# Minibinder variants against a KTSC domain

The binder covered a patch of strands and loops on a KTSC domain-containing protein from Bacillales. One loop presented a lysine and a tryptophan, another carried adjacent glutamates, and the strands mixed hydrophobic and charged side chains. All structures and binding outcomes here were computed, and none came from an assay.

Target sequence: MTNHISGGNTVKSNRIKTVQVYKRDKWNMLNVEINGKTLILREISEEWGEECHTFLSRPAMMHWAEERFSPERFKGTEEERRQILENFRNI

Starting binder, 92 residues: SEEDEEEMFSGYSKAERKVLIRTYRRVRVVAIRFKNGLISQEQMMDLMDDLGGELNAELGMSLAQLYGMVNPTAFPEVYDFMKDYLELKAQQ

Structure prediction before any mutation:
């Protein structure tokens, strides 16, 4: 079992912060860009490409994250799932 | 689509197609990361060089040959990205 999913890193520029929620490897990752109150989520996968979502509140983002990483849909370990959701909560 | 990816490489064995599709998909990820400003041009070129080396080691093929197989109608963004990469590479 992997004890740690690479994630939680922040990359900053002027007024925009980018938080890495997970990085399984350089081909599969999820980042959230914070621009004021706007949250732009971008998930990249070698399997299906790119998915982008814009949220205007943290509760809206968390609702999406809990669905996307629900036990029914998530194919990784329960520890990975919980760590990803914790990373979302700490954005 | 997966069907379009399979058709692009239909002249190759199943084992060869797996390598070609994997390489293509990773090129697509490099294109996405570069387009979105997540990596620099230098980082993009390094990743592409690594993918080209792996393709050559496994199949004896080049990224220029892979570019020649990409369907520009089905995958225009990847097609345009690889064109730009190969032009930049040729200038080095």
């Amino acid at each position: 079992m992997t004890n740690h999913i690479s994630g939680g890193n922040t990359v900053k520029s002027n007024r925009i912060k980018t938080v890495q929620v997970y990085k399984r490897d350089k081909w599969n990752m999820l980042n959230v860009e914070i621009n004021g109150k706007t949250l732009i989520l971008r998930e990249i996968s070698e399997e299906w490409g790119e998915e982008c979502h814009t949220f205007l509140s943290r509760p809206a983002m968390m609702h999406w994250a809990e669905e996307r990483f629900s036990p029914e849909r998530f194919k990784g370990t329960e520890e990975e799932r919980r760590q990803i959701l914790e990373n979302f909560r700490n954005i | 689509s997966e069907e379009d990816e399979e058709e692009m490489f239909s002249g190759y064995s199943k084992a060869e197609r797996k390598v070609l599709i994997r390489t293509y998909r990773r090129v697509r990820v490099v294109a996405i990361r570069f387009k979105n400003g997540l990596i620099s041009q230098e980082q993009m070129m390094d990743l592409m060089d690594d993918l080209g080396g792996e393709l050559n080691a496994e199949l004896g093929m080049s990224l220029a040959q892979l570019y020649g197989m990409v369907n520009p109608t089905a995958f225009p963004e990847v097609y345009d990205f690889m064109k730009d990469y190969l032009e930049l590479k040729a200038q080095q």

Most contacts came from the binder's second helix, which lay across target Trp27, Ile44, Glu46 and Glu50. Its third helix reached target Lys26 and Trp27. Each trial was built on and compared with the current lead, initially this starting design.

## 1. R28L/V29R/V30M

R28L/V29R/V30M had a predicted consequence for complex formation: a large loss. On the second helix, Arg28 had hydrogen-bonded to the backbone of target Glu46, Val29 had rested against target Trp27, Ile44 and Glu46, and Val30 against the same tryptophan. No reliable pose emerged. Leucine's side chain cannot donate that bond, and arginine probably crowded the Val29 site.

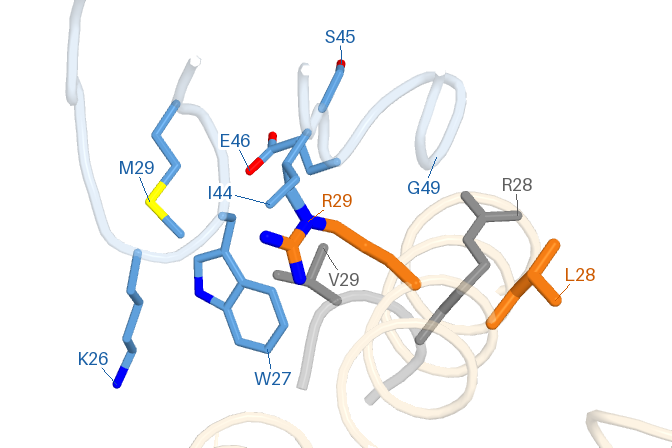
V29R and R28L, with old side chains in gray and new ones in orange, beside target residues including Trp27, Ile44 and Glu46 in blue. Throughout, dashed lines are the polar contacts of just the one model drawn; the text follows the consensus of the predictions, so the two can differ.

## 2. R25P/R28K

R25P/R28K yielded a much looser binder in the prediction. Binder Arg25 had lain against target Glu46, whose backbone accepted the bond from binder Arg28. The variant could not be placed with confidence. Proline may have disturbed the helix, and lysine may have preserved arginine's charge without its bonding geometry.

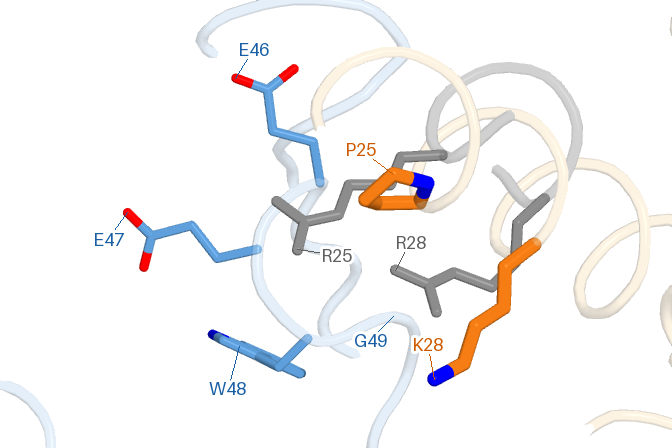
R28K and R25P beside target Glu46, Glu47, Trp48 and Gly49.

## 3. R25D/V29K

Introducing R25D/V29K brought a steep decline in predicted binding, with no dependable pose. Aspartate would have put a negative charge beside target Glu46. Lysine would have brought a long, charged side chain where the binder's valine had met target Trp27 and Ile44. Either could have contributed.

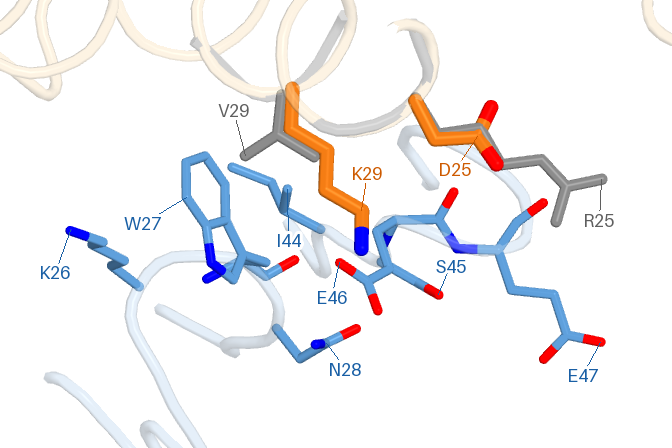
V29K and R25D overlaid on the earlier pose, near target Trp27, Ile44 and Glu46.

## 4. N36R/S40D/L47E

For N36R/S40D/L47E, the computed effect on complex formation was a large gain. Binder Asn36 had hydrogen-bonded to target Glu50; Arg36 formed a salt bridge there and still touched target Arg42 despite their like charges. On the third helix, binder Glu47 only grazed target Lys26, where leucine had packed. Binder loop position 40 made no steady target contact before or after.

The pose shifted: binder Arg28 gained contact with target Trp48 and Gly49, while binder Arg33 left target Met29 and the similarly charged Lys23. Better charge pairing and the added packing may have helped, though no single mutation could be credited. This variant became the current lead.

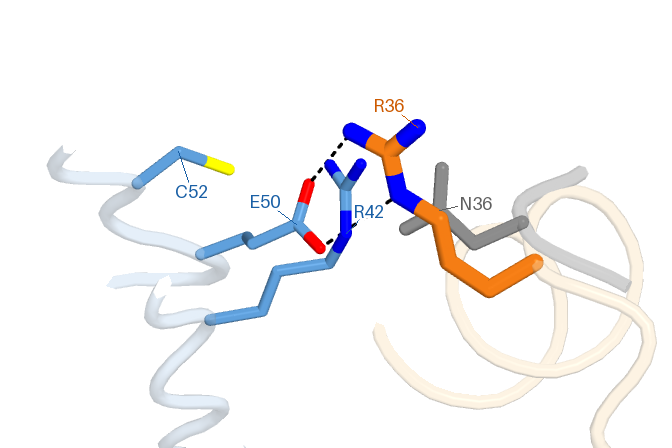
N36R beside target Arg42, Glu50 and Cys52.

## 5. R28Y/R33T/R36N

Applied to the current lead, R28Y/R33T/R36N gave a far looser modelled complex. Binder Arg28 had bonded to the backbone of target Glu46 and Glu47. In a different pose, tyrosine instead met target Ile44 and hydrogen-bonded to Glu50. Binder position 33 moved from target Lys26 to Met29, and position 36 traded its salt bridge for contact with target Thr18. Losing these arginines plausibly unseated the helix.

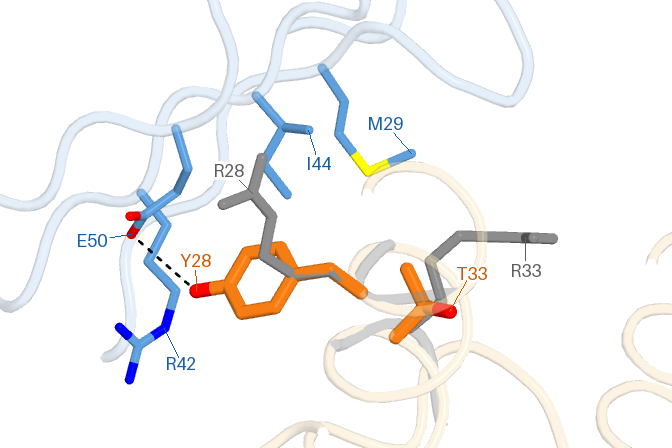
R28Y and R33T near target Met29, Ile44 and Glu50, with the old binder overlaid on the new pose.

## 6. R25I/R26M/V30G

With R25I/R26M/V30G came a sharp decline in expected binding. Binder Arg25 had touched target Glu46 and Glu47, binder Arg26 had salt-bridged to Glu46, and both Arg26 and Val30 had covered target Trp27. The new placement was uncertain. The mutations removed positive charge facing an acidic loop, and glycine probably cost both packing and helix stability.

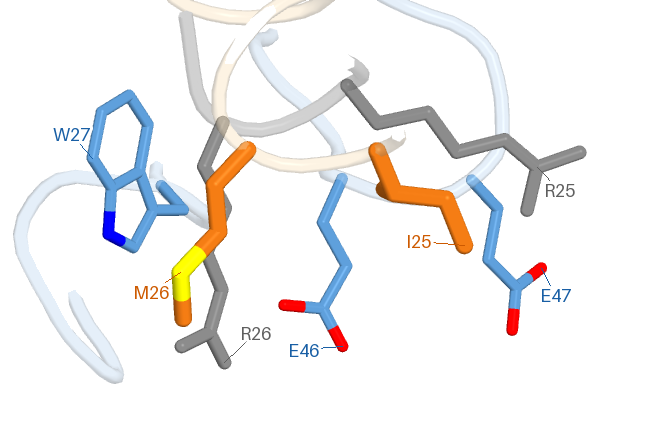
R25I and R26M beside target Trp27, Glu46 and Glu47.

## 7. R28L/R36L

The predicted consequence of R28L/R36L was a large loss of binding, and no trustworthy pose remained. Leucine suits a helix, but its side chain could replace neither binder Arg28's bonds to the target backbone nor binder Arg36's salt bridge to target Glu50. At least one position seemed to need polar chemistry.

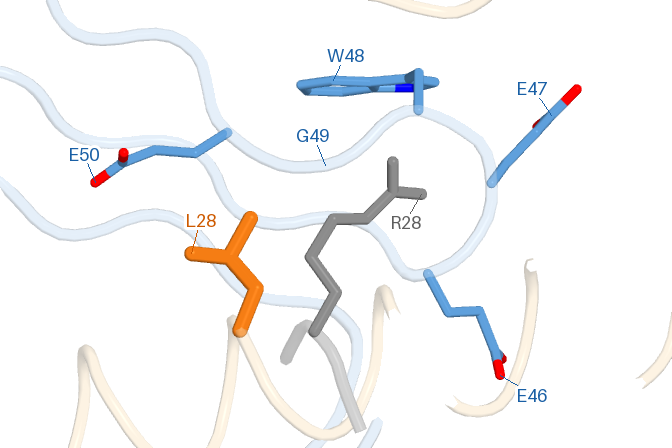
R28L beside the target segment from Glu46 to Glu50.

## 8. R25K/L51Y

R25K/L51Y yielded a binder predicted to be looser than the current lead. Binder Lys25 only brushed target Glu46 and Glu47, where arginine had packed. On the third helix, Tyr51 replaced leucine's packing against target Trp27 with a hydrogen bond. As the pose shifted, binder Arg26 gained packing against target Glu46, but binder Val29 lost Glu46 and Val30 lost Trp27. The new contacts apparently did not repay those lost.

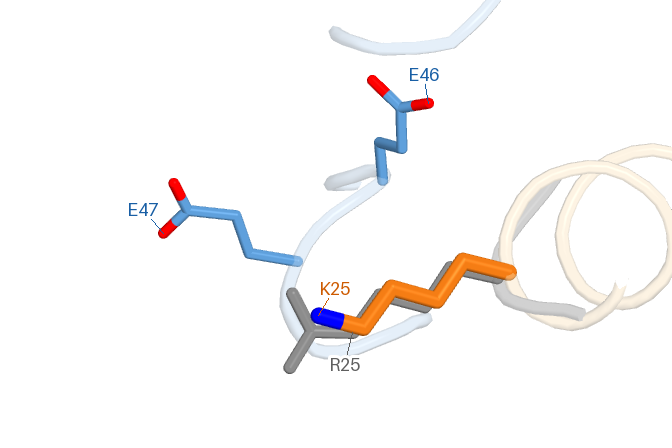
R25K beside target Glu46 and Glu47.

## 9. V29R/R33M

Introducing V29R/R33M produced a steep decline in computed binding. Binder Val29 had nestled among target Trp27, Ile44 and Glu46, and binder Arg33 had leaned on target Lys26. The variant had no convincing pose. As in trial 1, arginine may have been too large for position 29, although it was never tested alone.

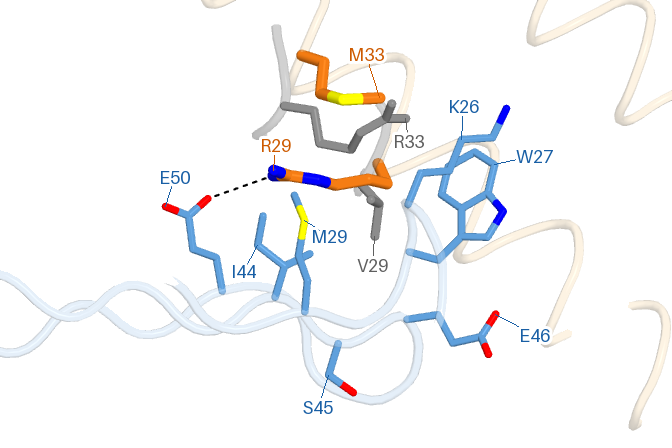
V29R and R33M near target Lys26, Trp27, Ile44 and Glu46.

## 10. R26W/I32N/E47H

R26W/I32N/E47H carried a large predicted loss in complex formation and left the pose unresolved. Tryptophan could not keep binder Arg26's salt bridge to target Glu46. Asparagine offered less hydrophobic surface where binder Ile32 had covered target Ile44, Gly49 and Glu50. Both were plausible costs, while binder Glu47 had made only a glancing contact with target Lys26.

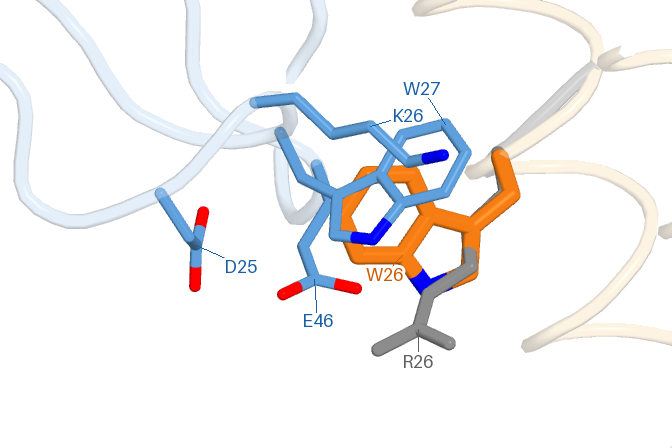
R26W overlaid on the earlier pose, near target Lys26, Trp27 and Glu46.

## 11. R26M/L51Y

R26M/L51Y made the current lead a much looser binder by prediction. Both original side chains had lain against target Trp27, and binder Arg26 had also paired with target Glu46. No reliable arrangement was found. Losing that pairing while enlarging position 51 may have disrupted the fit around the tryptophan.

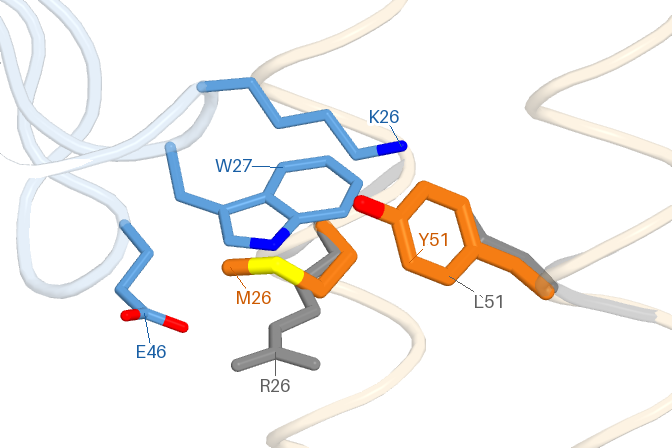
R26M and L51Y overlaid on the earlier pose, near target Lys26, Trp27 and Glu46.

## 12. R26L/V29Y

With R26L/V29Y, modelled binding declined sharply and the placement became doubtful. Leucine lacked a polar group to replace binder Arg26's link to target Glu46. Tyrosine was probably too bulky for the space binder Val29 had filled between target Trp27 and Ile44.

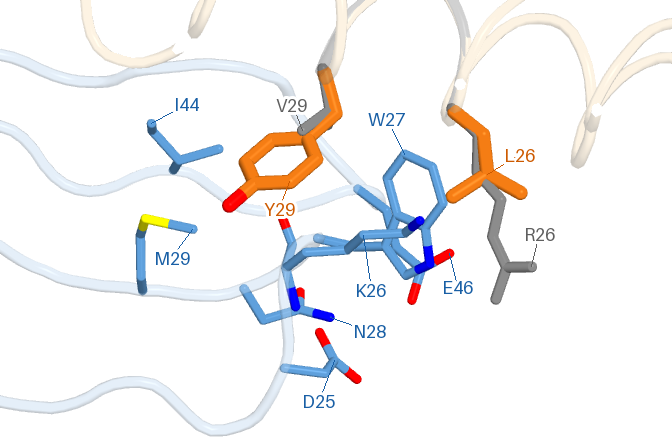
V29Y and R26L overlaid on the earlier pose, near target Trp27, Ile44 and Glu46.

## 13. I32N/E47W

For I32N/E47W, the expected effect on binding was a large loss. Binder Ile32 had packed against target Ile44, Gly49 and Glu50, whereas asparagine merely skimmed Trp48, Gly49 and Glu50. Binder position 47 moved from the edge of target Lys26 onto Trp27.

In the shifted pose, binder Arg33 reached target Ile44 and salt-bridged to Glu50, and binder Arg36 bonded to the Glu50 backbone. However, binder Arg28 lost target Gly49, and binder Val29 lost target Glu46. The original packing seemed to matter more than the added contacts.

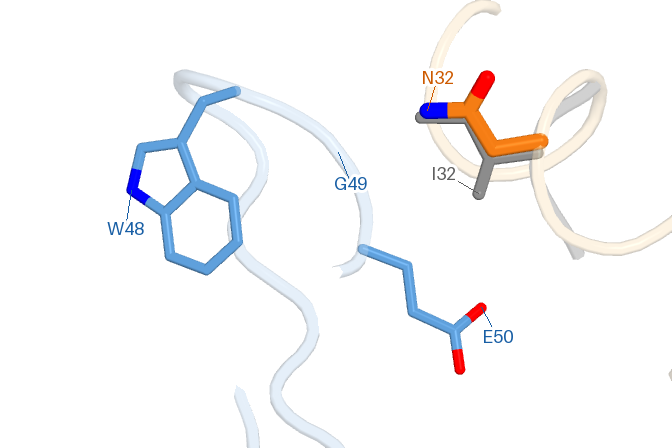
I32N near target Trp48, Gly49 and Glu50, with the old binder overlaid on the new pose.

## 14. V30Y/L38M/L51V

V30Y/L38M/L51V yielded a far looser predicted binder without a dependable pose. Binder Val30 and Leu51 had both contacted target Trp27, so enlarging one and shortening the other may have spoiled that fit. Leu38, in a binder loop, had only lightly touched target Met29, Asn31 and Ile44, leaving its role unclear.

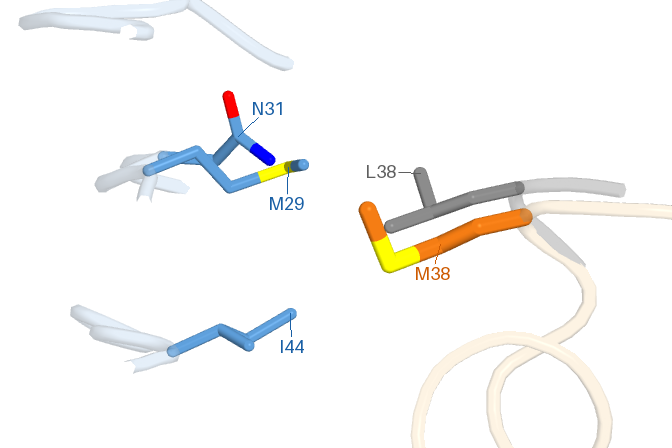
L38M overlaid on the earlier pose, near target Met29, Asn31 and Ile44.

## 15. R26W/R28N/R33D

Introducing R26W/R28N/R33D led to a severe decline in predicted binding. These binder arginines had engaged target Lys26, Trp27 and the stretch from Glu46 to Gly49. Their replacements could not be positioned reliably. A more negative helix probably suited the acidic loop poorly, and asparagine may have been too short to reach its backbone.

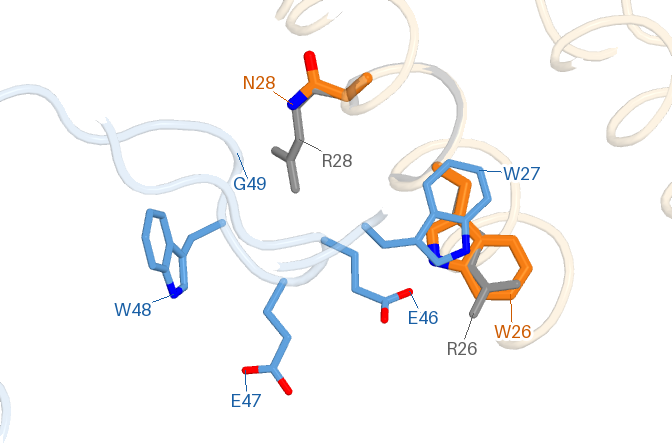
R26W and R28N overlaid on the earlier pose, near target Trp27, Glu46 and Glu47.

## 16. V29A/E47R

The computed consequence of V29A/E47R was a large loss of binding, with no credible pose. Alanine likely underfilled binder Val29's site against target Trp27 and Ile44. Reversing the charge at binder position 47 may also have repelled nearby target Lys26.

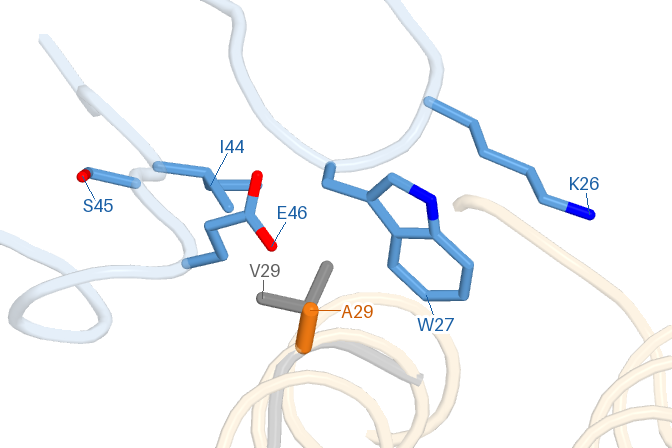
V29A overlaid on the earlier pose, near target Trp27, Ile44 and Glu46.

## 17. R26H/R36Q

R26H/R36Q yielded a binder predicted to be tighter than the current lead. Binder His26 stayed against target Trp27 and hydrogen-bonded to Glu46, while binder Gln36 stayed against target Arg42 and hydrogen-bonded to Glu50. Each bond replaced a salt bridge. The pose shifted, and binder Lys35 gained a salt bridge to target Glu50.

That pairing, along with relief of the repulsion near target Arg42, may explain the gain, though the mutations were not tested separately. This variant became the current lead.

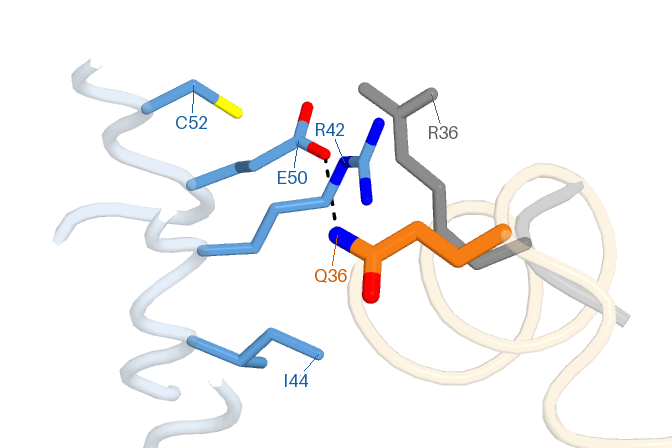
R36Q beside target Arg42, Ile44, Glu50 and Cys52.

## 18. R28E/E47M

With R28E/E47M, expected binding declined steeply and no reliable pose emerged. Binder Arg28 had donated hydrogen bonds to the backbone of target Glu46 and Glu47; glutamate could not, and was probably repelled by that loop. Methionine also removed the binder's negative charge near target Lys26.

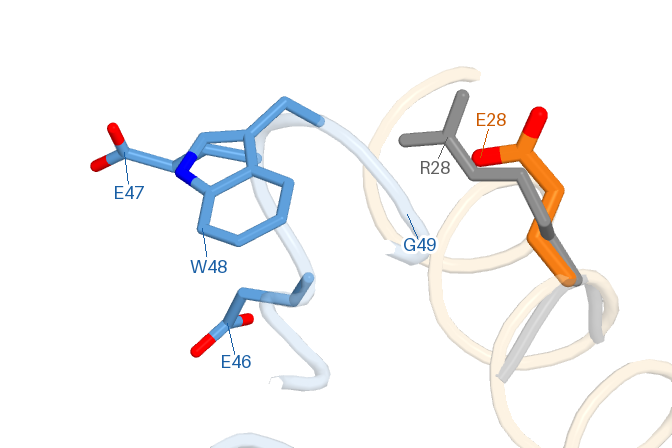
R28E overlaid on the earlier pose, near target Glu46, Glu47, Trp48 and Gly49.

## The final design and what the target favored

The best design came from trial 17. It carried R26H/N36Q/S40D/L47E relative to the start and was predicted to bind far better, with a confidently modelled interface.

Final sequence: SEEDEEEMFSGYSKAERKVLIRTYRHVRVVAIRFKQGLIDQEQMMDEMDDLGGELNAELGMSLAQLYGMVNPTAFPEVYDFMKDYLELKAQQ

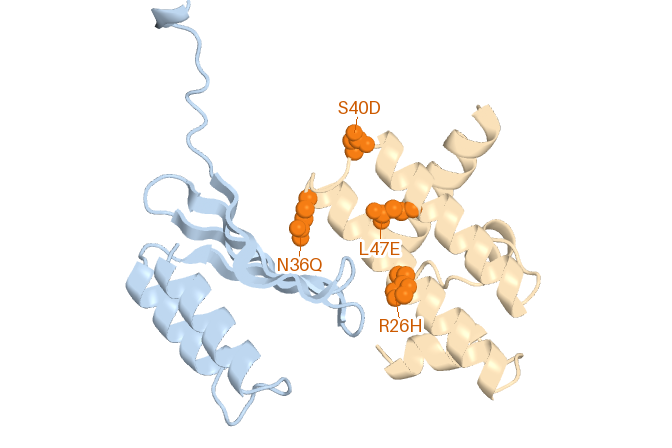
The whole final complex, with the target in pale blue, the binder in pale orange and side chains that differ from the start as orange spheres.

Because every trial combined mutations, preferences at single positions remained inferences. The predictions favored an aliphatic centre on the binder: Val29 between target Trp27 and Ile44, Ile32 over target Ile44 and Gly49, and Val30 and Leu51 against the tryptophan. At the target's acidic loop, they favored binder Arg25 for packing and Arg28 for backbone hydrogen bonds.

Binder positions 26 and 36 did best with side chains that both packed and hydrogen-bonded, histidine toward target Glu46 and glutamine toward target Glu50, with binder Lys35 supplying a salt bridge. The best design also kept Arg33 and Glu47 near target Lys26; the contacts gave no clear role to its Asp40.

The predictions disfavored variants that resized or charged binder position 29, made position 32 polar, put hydrophobic residues at 26, or replaced Arg28. They also argued against acidic side chains facing the target's glutamate loop, and against proline or glycine in the contacting helix.